The binder covered a surface of L-asparaginase from Xanthomonadales made up of a helical stretch, the loop that followed it, and neighbouring strands bearing aromatic and aliphatic side chains. All structures and binding effects described here were computed, and none was measured.

Target sequence: MNATRQAIAKAMDDSAAAWTAGDLDGFMRLYEDAPTTRYINAHGMVTGYAAIRAAYAPRFSAATGKPMGKLRLELIDVQQLGPQHAFVIGRYHLAQPDGSEATGITTLLFHAHDGQWHIVVDHTS

Starting nanobody (VHH): QVQLQESGGGLVQAGGSLRLSCAASGSISSFDAMGWYRQAPGKQRELVAAIARQGGTDYANSVKGRFTISRDNAANTVYLQMNSLKPEDTAVYYCNVQRFGSYYDTEFYWGQGTQVTVSS

This is the structural model for those sequences.
Amino acid sequence: MNATRQAIAKAMDDSAAAWTAGDLDGFMRLYEDAPTTRYINAHGMVTGYAAIRAAYAPRFSAATGKPMGKLRLELIDVQQLGPQHAFVIGRYHLAQPDGSEATGITTLLFHAHDGQWHIVVDHTS
Amino acid sequence: QVQLQESGGGLVQAGGSLRLSCAASGSISSFDAMGWYRQAPGKQRELVAAIARQGGTDYANSVKGRFTISRDNAANTVYLQMNSLKPEDTAVYYCNVQRFGSYYDTEFYWGQGTQVTVSS
């Protein structure tokens, strides 16, 4: 339980740091590289790792000119459902250069392979 | 709510050209990014070209120098000019517009797709 929480927290921290650095590949490393991986928000669902990466690519492009902001992911709860699955509730905090902060709840299903945890379902509001 | 409709697909010989259009039901000037994606048989959807609100563009390496994305804000339309087409460009092409939210709250709207088939 505590080792699982620590591994998931590290994976989430690494992804948040990659977002802040504008590193799309580092950010995406948190997601499972599978055609069934899902990203869901209030506007719809994207299915497949490659589709999720492609959908995020413009946000990370220098061509948009929009700064990434400083991302922090707060881990609220981790419930291990089995040896290779965990349910996670988190809160994101995104500090913008103008001093404002965006925040919201993220609900994540993680899958483990070789001791490494990846998101298979992401629902963020 | 935005509806997108692609047009301009079809059958073309290798080395030929096509111009895809994506007409939006609402103003595209409010979106942070607009783009073209494609999905070939047996493959996952990939980004082909994107254009930002301020006009900056980005392209997949496989299409650089051959494809050009552009837009007309007054016509609420995004274009993809595809030159020097190759059989590997065969795919359904999808238009997408995005309004960036906070971290996870990105608004995505997709068109229904238009088929491009490049024969040898």
């Amino acid at each position: 339980m505590n080792a699982t929480r620590q591994a998931i927290a590290k994976a989430m921290d690494d992804s948040a740091a990659a977002w802040t650095a504008g590193d799309l590949d580092g950010f995406m490393r948190l997601y499972e590289d599978a055609p069934t991986t899902r990203y869901i928000n209030a506007h719809g669902m994207v299915t497949g790792y490659a589709a999720i990466r492609a959908a995020y690519a413009p946000r990370f492009s220098a061509a948009t000119g929009k700064p990434m902001g400083k991302l922090r992911l707060e881990l609220i709860d981790v419930q291990q459902l089995g040896p290779q699955h965990a349910f996670v509730i988190g809160r994101y905090h995104l500090a913008q250069p103008d001093g404002s902060e965006a925040t919201g709840i993220t609900t994540l299903l993680f899958h483990a392979h070789d001791g490494q945890w990846h998101i298979v379902v992401d629902h963020t509001s | 709510q935005v509806q997108l409709q692609e047009s301009g697909g079809g059958l073309v010989q290798a080395g030929g050209s096509l111009r895809l259009s994506c007409a939006a039901s609402g103003s595209i000037s409010s979106f942070d990014a607009m783009g073209w994606y494609r999905q070939a048989p047996g493959k996952q959807r990939e980004l082909v070209a994107a254009i930002a609100r301020q006009g900056g563009t980005d392209y997949a390496n496989s299409v650089k120098g051959r494809f050009t994305i552009s837009r007309d804000n007054a016509a609420n339309t995004v274009y993809l000019q595809m030159n020097s087409l190759k059989p590997e460009d065969t795919a359904v092409y999808y238009c997408n517009v995005q309004r960036f939210g906070s971290y996870y709250d990105t608004e995505f709207y997709w068109g229904q797709g238009t088929q491009v088939t490049v024969s040898s």

Residues were numbered sequentially along each chain, without an antibody numbering scheme. The nanobody approached mainly through its third binding loop, CDR3, with further contacts from CDR2 and the framework. Each round made one or more replacements in the incumbent, the best design up to that point, and was judged against it.

## Round 1: A52H

A52H was predicted to make the binder superior to the starting design, and it was carried forward. In CDR2, Ala52 had touched only the target's Thr64, whereas histidine also reached Pro58 and Ala63. The larger ring probably filled space beside this part of the target, outweighing the contacts lost between binder Phe100 and target Thr64 and between binder Phe108 and target Val46.

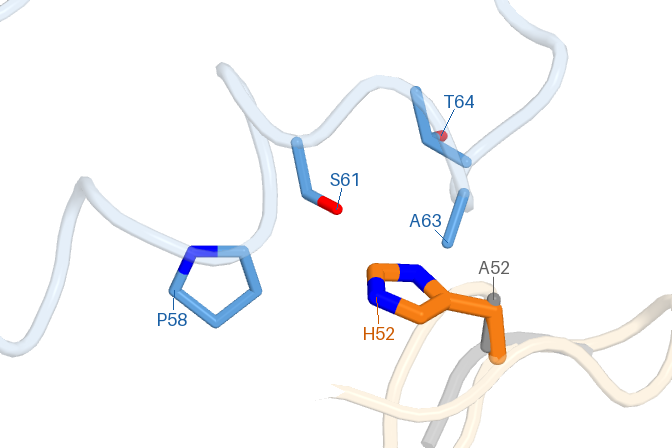
A52H near target Pro58, Ser61, Ala63 and Thr64, with the old side chain gray, the new one orange and target residues blue. Dashes in these pictures mark polar contacts in a single prediction; the text follows the consensus of the predictions, so the two can differ.

## Round 2: T106V

For T106V, predicted binding to the target was lower. This CDR3 position kept its backbone hydrogen bond to the target's Asn41, and valine, with a methyl in place of the hydroxyl, added contact with target Tyr56. Binder Phe108 also regained target Val46. These gains did not explain the decline.

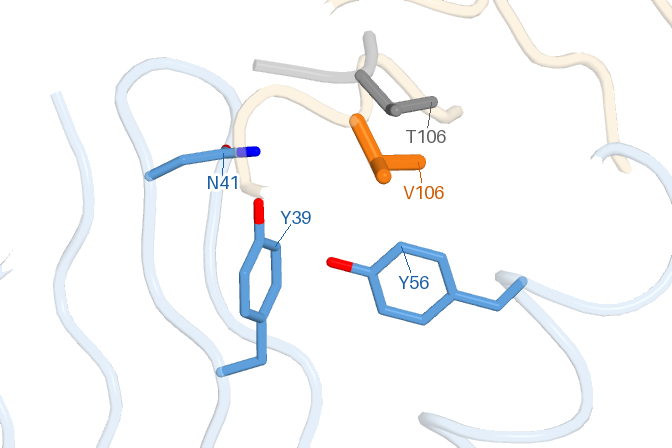
T106V near target Tyr39, Asn41 and Tyr56.

## Round 3: A33N, G56L, F108S

Introduced together, A33N, G56L and F108S were a large setback for predicted binding. Binder Ala33 in CDR1 and Gly56 in CDR2 had grazed the target's Pro58 and Ala63, respectively, while Phe108 in CDR3 had rested against Ala55. The variant could not be placed reliably on the target, and the fault could not be assigned to any one replacement.

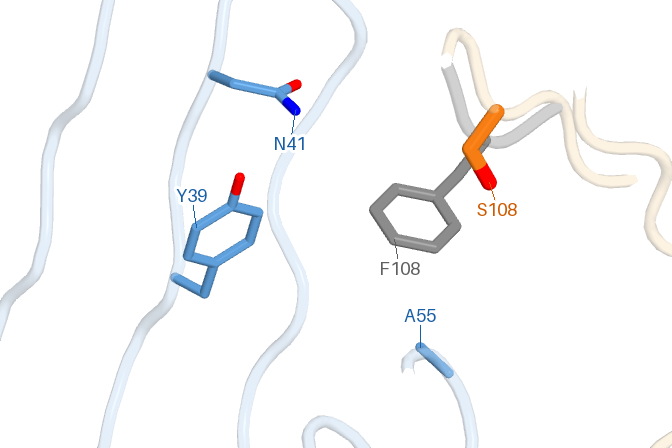
F108S near target Tyr39, Asn41 and Ala55, with the variant laid onto the earlier design's pose.

## Round 4: D58N

D58N was predicted to make the binder far inferior to the incumbent. Asp58 in CDR2 had formed a hydrogen bond with the target's Ser61, and with asparagine no dependable binding geometry emerged. Because the two side chains are nearly the same size, the result suggested a need for the charged carboxylate, a stronger hydrogen bond acceptor than the amide.

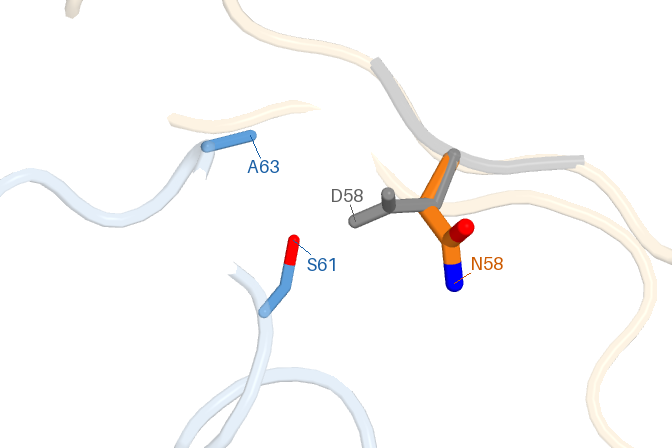
D58N near target Ser61 and Ala63, with the variant laid onto the earlier design's pose.

## Round 5: D58G, F100I, T106V

For D58G, F100I and T106V combined, computed binding was much lower. Binder Asp58 had bonded to target Ser61, and the backbone of binder Thr106 to Asn41. Phe100 in CDR3 had lain against target Pro58, Arg59 and Lys66, with a backbone hydrogen bond to the lysine. The variant's placement was uncertain. Losing the carboxylate might have sufficed, given round 4, but the effects were not separable.

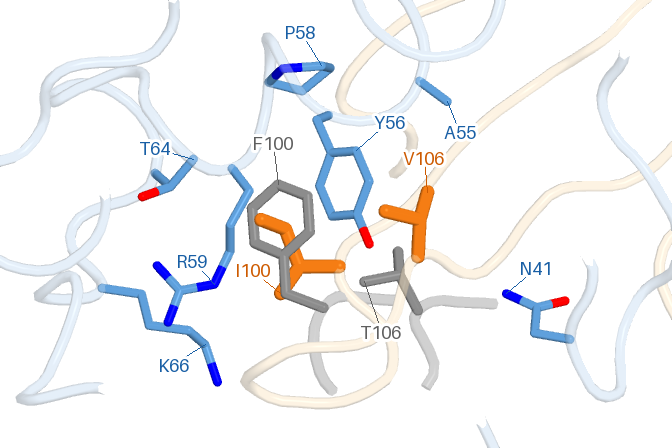
F100I and T106V near target Asn41, Tyr56, Pro58, Arg59 and Lys66.

## Round 6: Q98M

Introduced into this binder, Q98M was a setback for modelled binding. Gln98 in CDR3 had hydrogen bonded to the backbone of the target's Ala55. Methionine instead made nonpolar contact with target Ala55 and Pro58, and binder Phe108 recovered Val46. The added packing apparently did not repay the lost bond, which methionine has no donor to make.

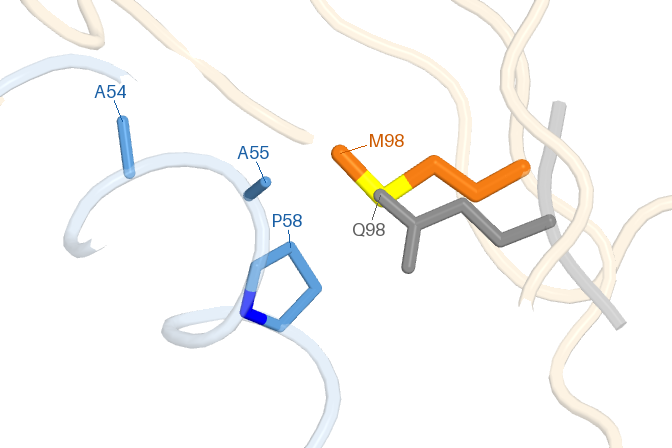
Q98M near target Ala54, Ala55 and Pro58.

## Round 7: F108Q

In terms of predicted binding, F108Q left the binder on par with the incumbent, and it was not adopted. The phenylalanine had rested against the target's Ala55, while glutamine only brushed Val46 and Ala55. The aromatic contact therefore seemed to contribute little.

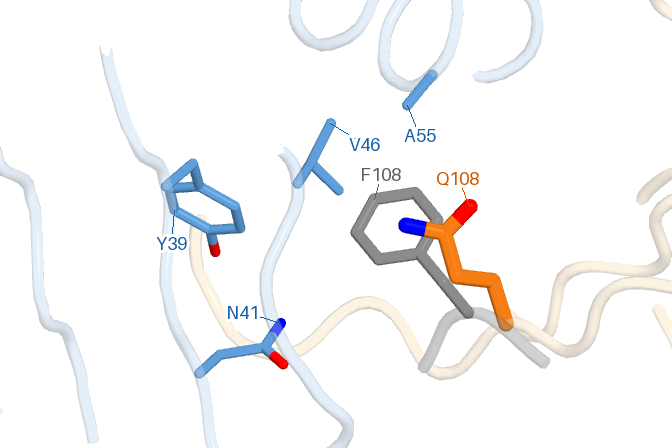
F108Q near target Tyr39, Asn41, Val46 and Ala55.

## Round 8: F108V

For F108V, expected binding was lower. Valine preserved the contact with the target's Ala55, but the surroundings shifted. Binder Gln98 gained contacts with target Ala54, Ala55 and Pro58, while framework Gln44 lost both its hydrogen bond and its packing with target Ala50. Since glutamine had been tolerated at position 108, the cost may have come from this rearrangement around a short, branched side chain rather than from losing the ring.

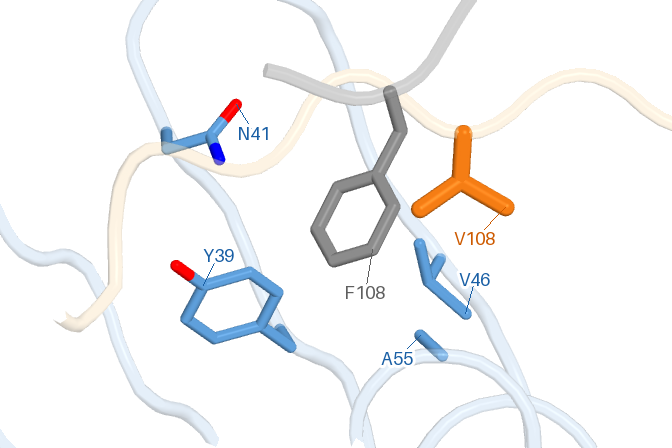
F108V near target Tyr39, Asn41, Val46 and Ala55.

## Round 9: Y103K

Y103K was a neutral change for predicted binding, and the incumbent stood. Tyr103 in CDR3 had nestled among the target's Trp19, Phe27, Leu71 and Tyr92, whereas lysine made only a backbone hydrogen bond to Tyr92. Binder Asp32 gained a salt bridge to target Lys66, and binder Tyr109 a hydrogen bond to His43. Against this, binder Arg53 came near the like-charged Lys66, and binder Tyr104 lost its backbone bond to Tyr39. The new polar contacts may have offset the lost hydrophobic ones.

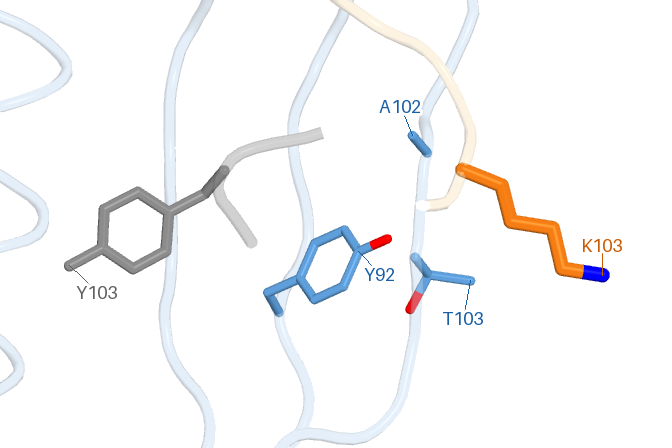
Y103K near target Tyr92, Ala102 and Thr103, with the old binder laid onto the new pose.

## Round 10: F100T

F100T was predicted to leave the binder far inferior to the incumbent. Phe100 had spanned the target's Pro58, Arg59 and Lys66, and the threonine variant yielded no trustworthy model of the complex. A broad ring can lie against proline and the long aliphatic portions of arginine and lysine, a surface that threonine was probably too small to cover.

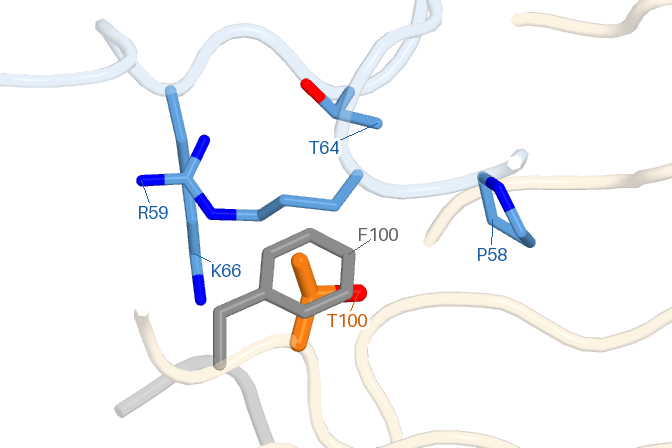
F100T near target Pro58, Arg59, Thr64 and Lys66.

## Round 11: S102W, Y103V, E107T

For the CDR3 replacements S102W, Y103V and E107T, computed binding was lower. Tryptophan gave up the serine's hydrogen bond to target Tyr92 and lay against Leu94, Gln96 and Ala102. Valine stayed in the target's hydrophobic patch, losing Phe27 and gaining Leu94, while threonine added a hydrogen bond to the existing contact with target His43. The missing bond to Tyr92 was one plausible cause, though it was not isolated.

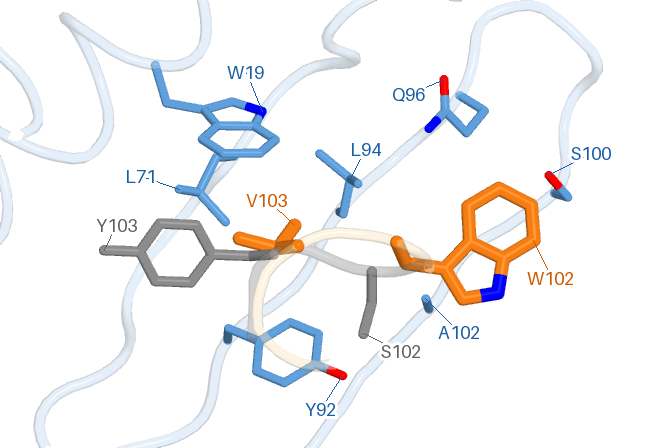
S102W and Y103V near target Trp19, Leu71, Tyr92, Leu94, Gln96 and Ala102.

## Round 12: G56W

Introduced alone, G56W was a large setback for predicted binding. Binder Gly56 had sat just within reach of the target's Ala63, and the tryptophan variant could not be positioned with confidence. The bulky indole may have crowded the target or distorted CDR2.

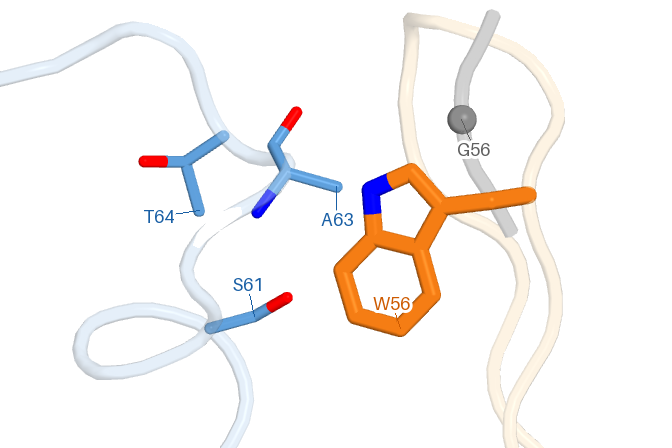
G56W near target Ser61, Ala63 and Thr64.

## Round 13: F100Y, S102Y, T106H

Together, F100Y, S102Y and T106H were expected to make the binder inferior to the incumbent. Binder Tyr100 kept the ring contacts, but hydrogen bonded to the backbone of target Pro58 in place of the earlier bond to Lys66. Binder Tyr102 left target Tyr92 for Gln96 and Ala102, and His106 kept the bond to Asn41 while reaching Tyr56. Hydrogen bonds from binder Gln44 to Ala50 and from binder Tyr104 to Tyr39 also disappeared, so the decline had several possible sources.

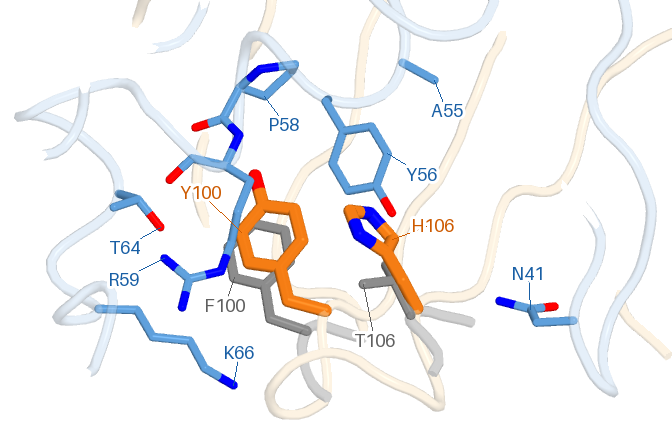
F100Y and T106H near target Asn41, Tyr56, Pro58, Arg59 and Lys66.

## Round 14: Y104G

For Y104G, predicted binding was higher, and the variant became the incumbent. This CDR3 tyrosine had touched the target's Tyr39, Tyr92, Thr106 and Thr124. Glycine surrendered that packing but kept the backbone hydrogen bonds to Tyr39 and Asn41. Binder Tyr103 now reached target Thr124, although binder Gln44 lost its bond to Ala50. The backbone seemed to be what mattered here, and removing the ring may have let the loop settle more comfortably.

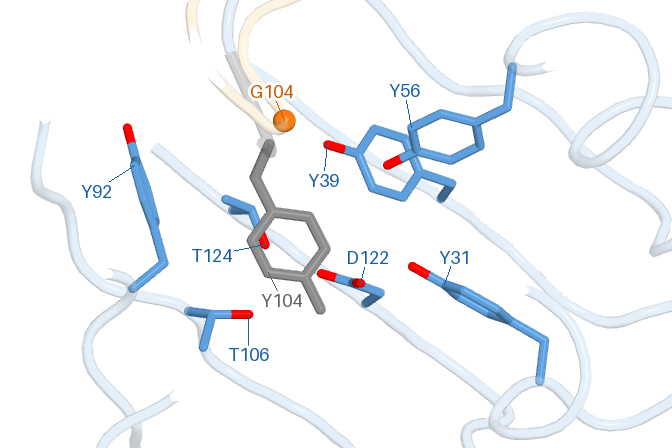
Y104G near target Tyr39, Tyr56, Tyr92, Thr106 and Thr124.

## Round 15: T106V

Introduced into the new incumbent, T106V was again a setback for modelled binding. As in round 2, valine kept the backbone bond to target Asn41 and added contact with Tyr56, leaving no evident reason for the loss.

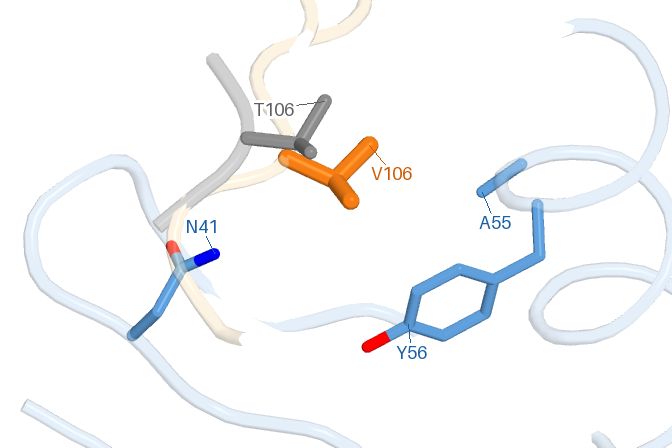
T106V near target Asn41, Ala55 and Tyr56.

## Round 16: F100W, T106V, F108Q

F100W, T106V and F108Q together were predicted to make the binder far superior to the incumbent, and all three were carried forward. Tryptophan covered target Pro58, Arg59, Thr64 and Lys66, as phenylalanine had, and restored the backbone hydrogen bond to Lys66. Valine reached target Tyr56, glutamine loosened the contacts with Val46 and Ala55, and binder Ser102 regained its bond to Tyr92.

Alone, T106V had been unfavorable and F108Q neutral, which made the larger ring an appealing explanation. However, F100W was never tested separately, and the gain may have required the combination.

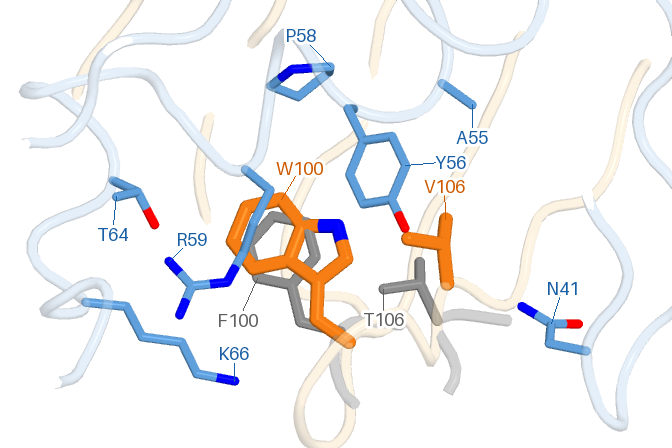
F100W and T106V near target Asn41, Tyr56, Pro58, Arg59, Thr64 and Lys66.

## Round 17: S102Y

For S102Y, computed binding was much lower. The serine's hydrogen bond to target Tyr92 gave way to contact with target Ala102, and binder Trp100 lost its backbone bond to Lys66. Consistent with rounds 11 and 13, a large aromatic residue here appeared to displace a small polar anchor, in this case also disturbing the neighbouring part of the loop.

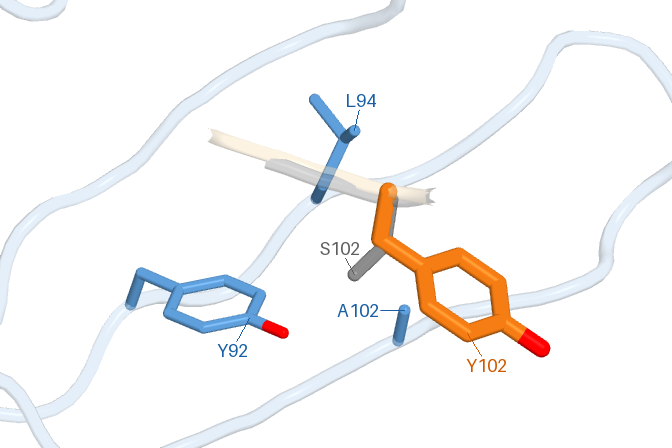
S102Y near target Tyr92, Leu94 and Ala102.

## Round 18: G56N, T57S, Y103G

Introduced together, G56N, T57S and Y103G were a setback for predicted binding. In CDR2, Asn56 gained packing and a hydrogen bond to the backbone of target Ala63, while Ser57, like the threonine, only skimmed that residue. Gly103 abandoned the tyrosine's contacts with target Trp19, Phe27, Leu71, Leu73 and Thr124 and scarcely reached Tyr92. Binder residues 100, 102 and 104 lost hydrogen bonds to target Lys66, Tyr92 and Tyr39, respectively. Emptying the hydrophobic patch may have loosened CDR3, though the replacements were not tested singly.

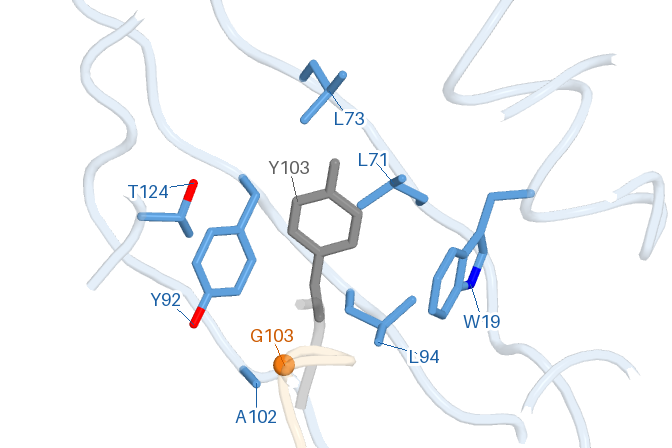
Y103G near target Trp19, Leu71, Leu73, Tyr92 and Thr124.

## The resulting design

The best design was that of round 16, carrying A52H, F100W, Y104G, T106V and F108Q. Its interface was modelled with confidence, and it was predicted to bind far better than the starting nanobody.

Final sequence: QVQLQESGGGLVQAGGSLRLSCAASGSISSFDAMGWYRQAPGKQRELVAAIHRQGGTDYANSVKGRFTISRDNAANTVYLQMNSLKPEDTAVYYCNVQRWGSYGDVEQYWGQGTQVTVSS

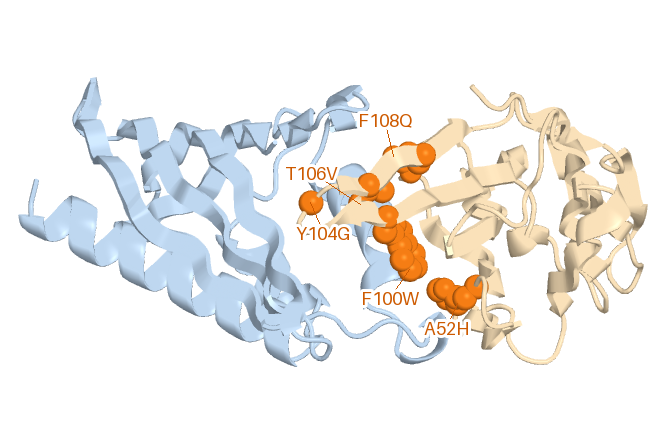
The whole final complex, with the target pale blue, the binder pale orange and side chains that differ from the start as orange spheres.

The predictions favored a binder that covered the target's Pro58 to Lys66 stretch with rings: histidine at binder position 52 and a large aromatic residue at 100, with tryptophan in the best combination. They also favored specific polar anchors, namely binder Asp58 to target Ser61, Gln98 to the Ala55 backbone, and Ser102 to Tyr92. Binder positions 104 and 106 held target Tyr39 and Asn41 through backbone hydrogen bonds, with glycine preferred to tyrosine at 104. Tyr103 filled the hydrophobic patch around target Trp19 and Phe27, although lysine matched it in an earlier design with rearranged contacts.

The predictions argued against tryptophan at binder position 56, loss of the carboxylate at 58, methionine at 98, threonine at 100 and bulky aromatics at 102. Position 108 accepted glutamine but fared worse with valine, and valine at 106 was favored only alongside F100W and F108Q. Extra packing was generally a poor trade when it cost one of the polar anchors.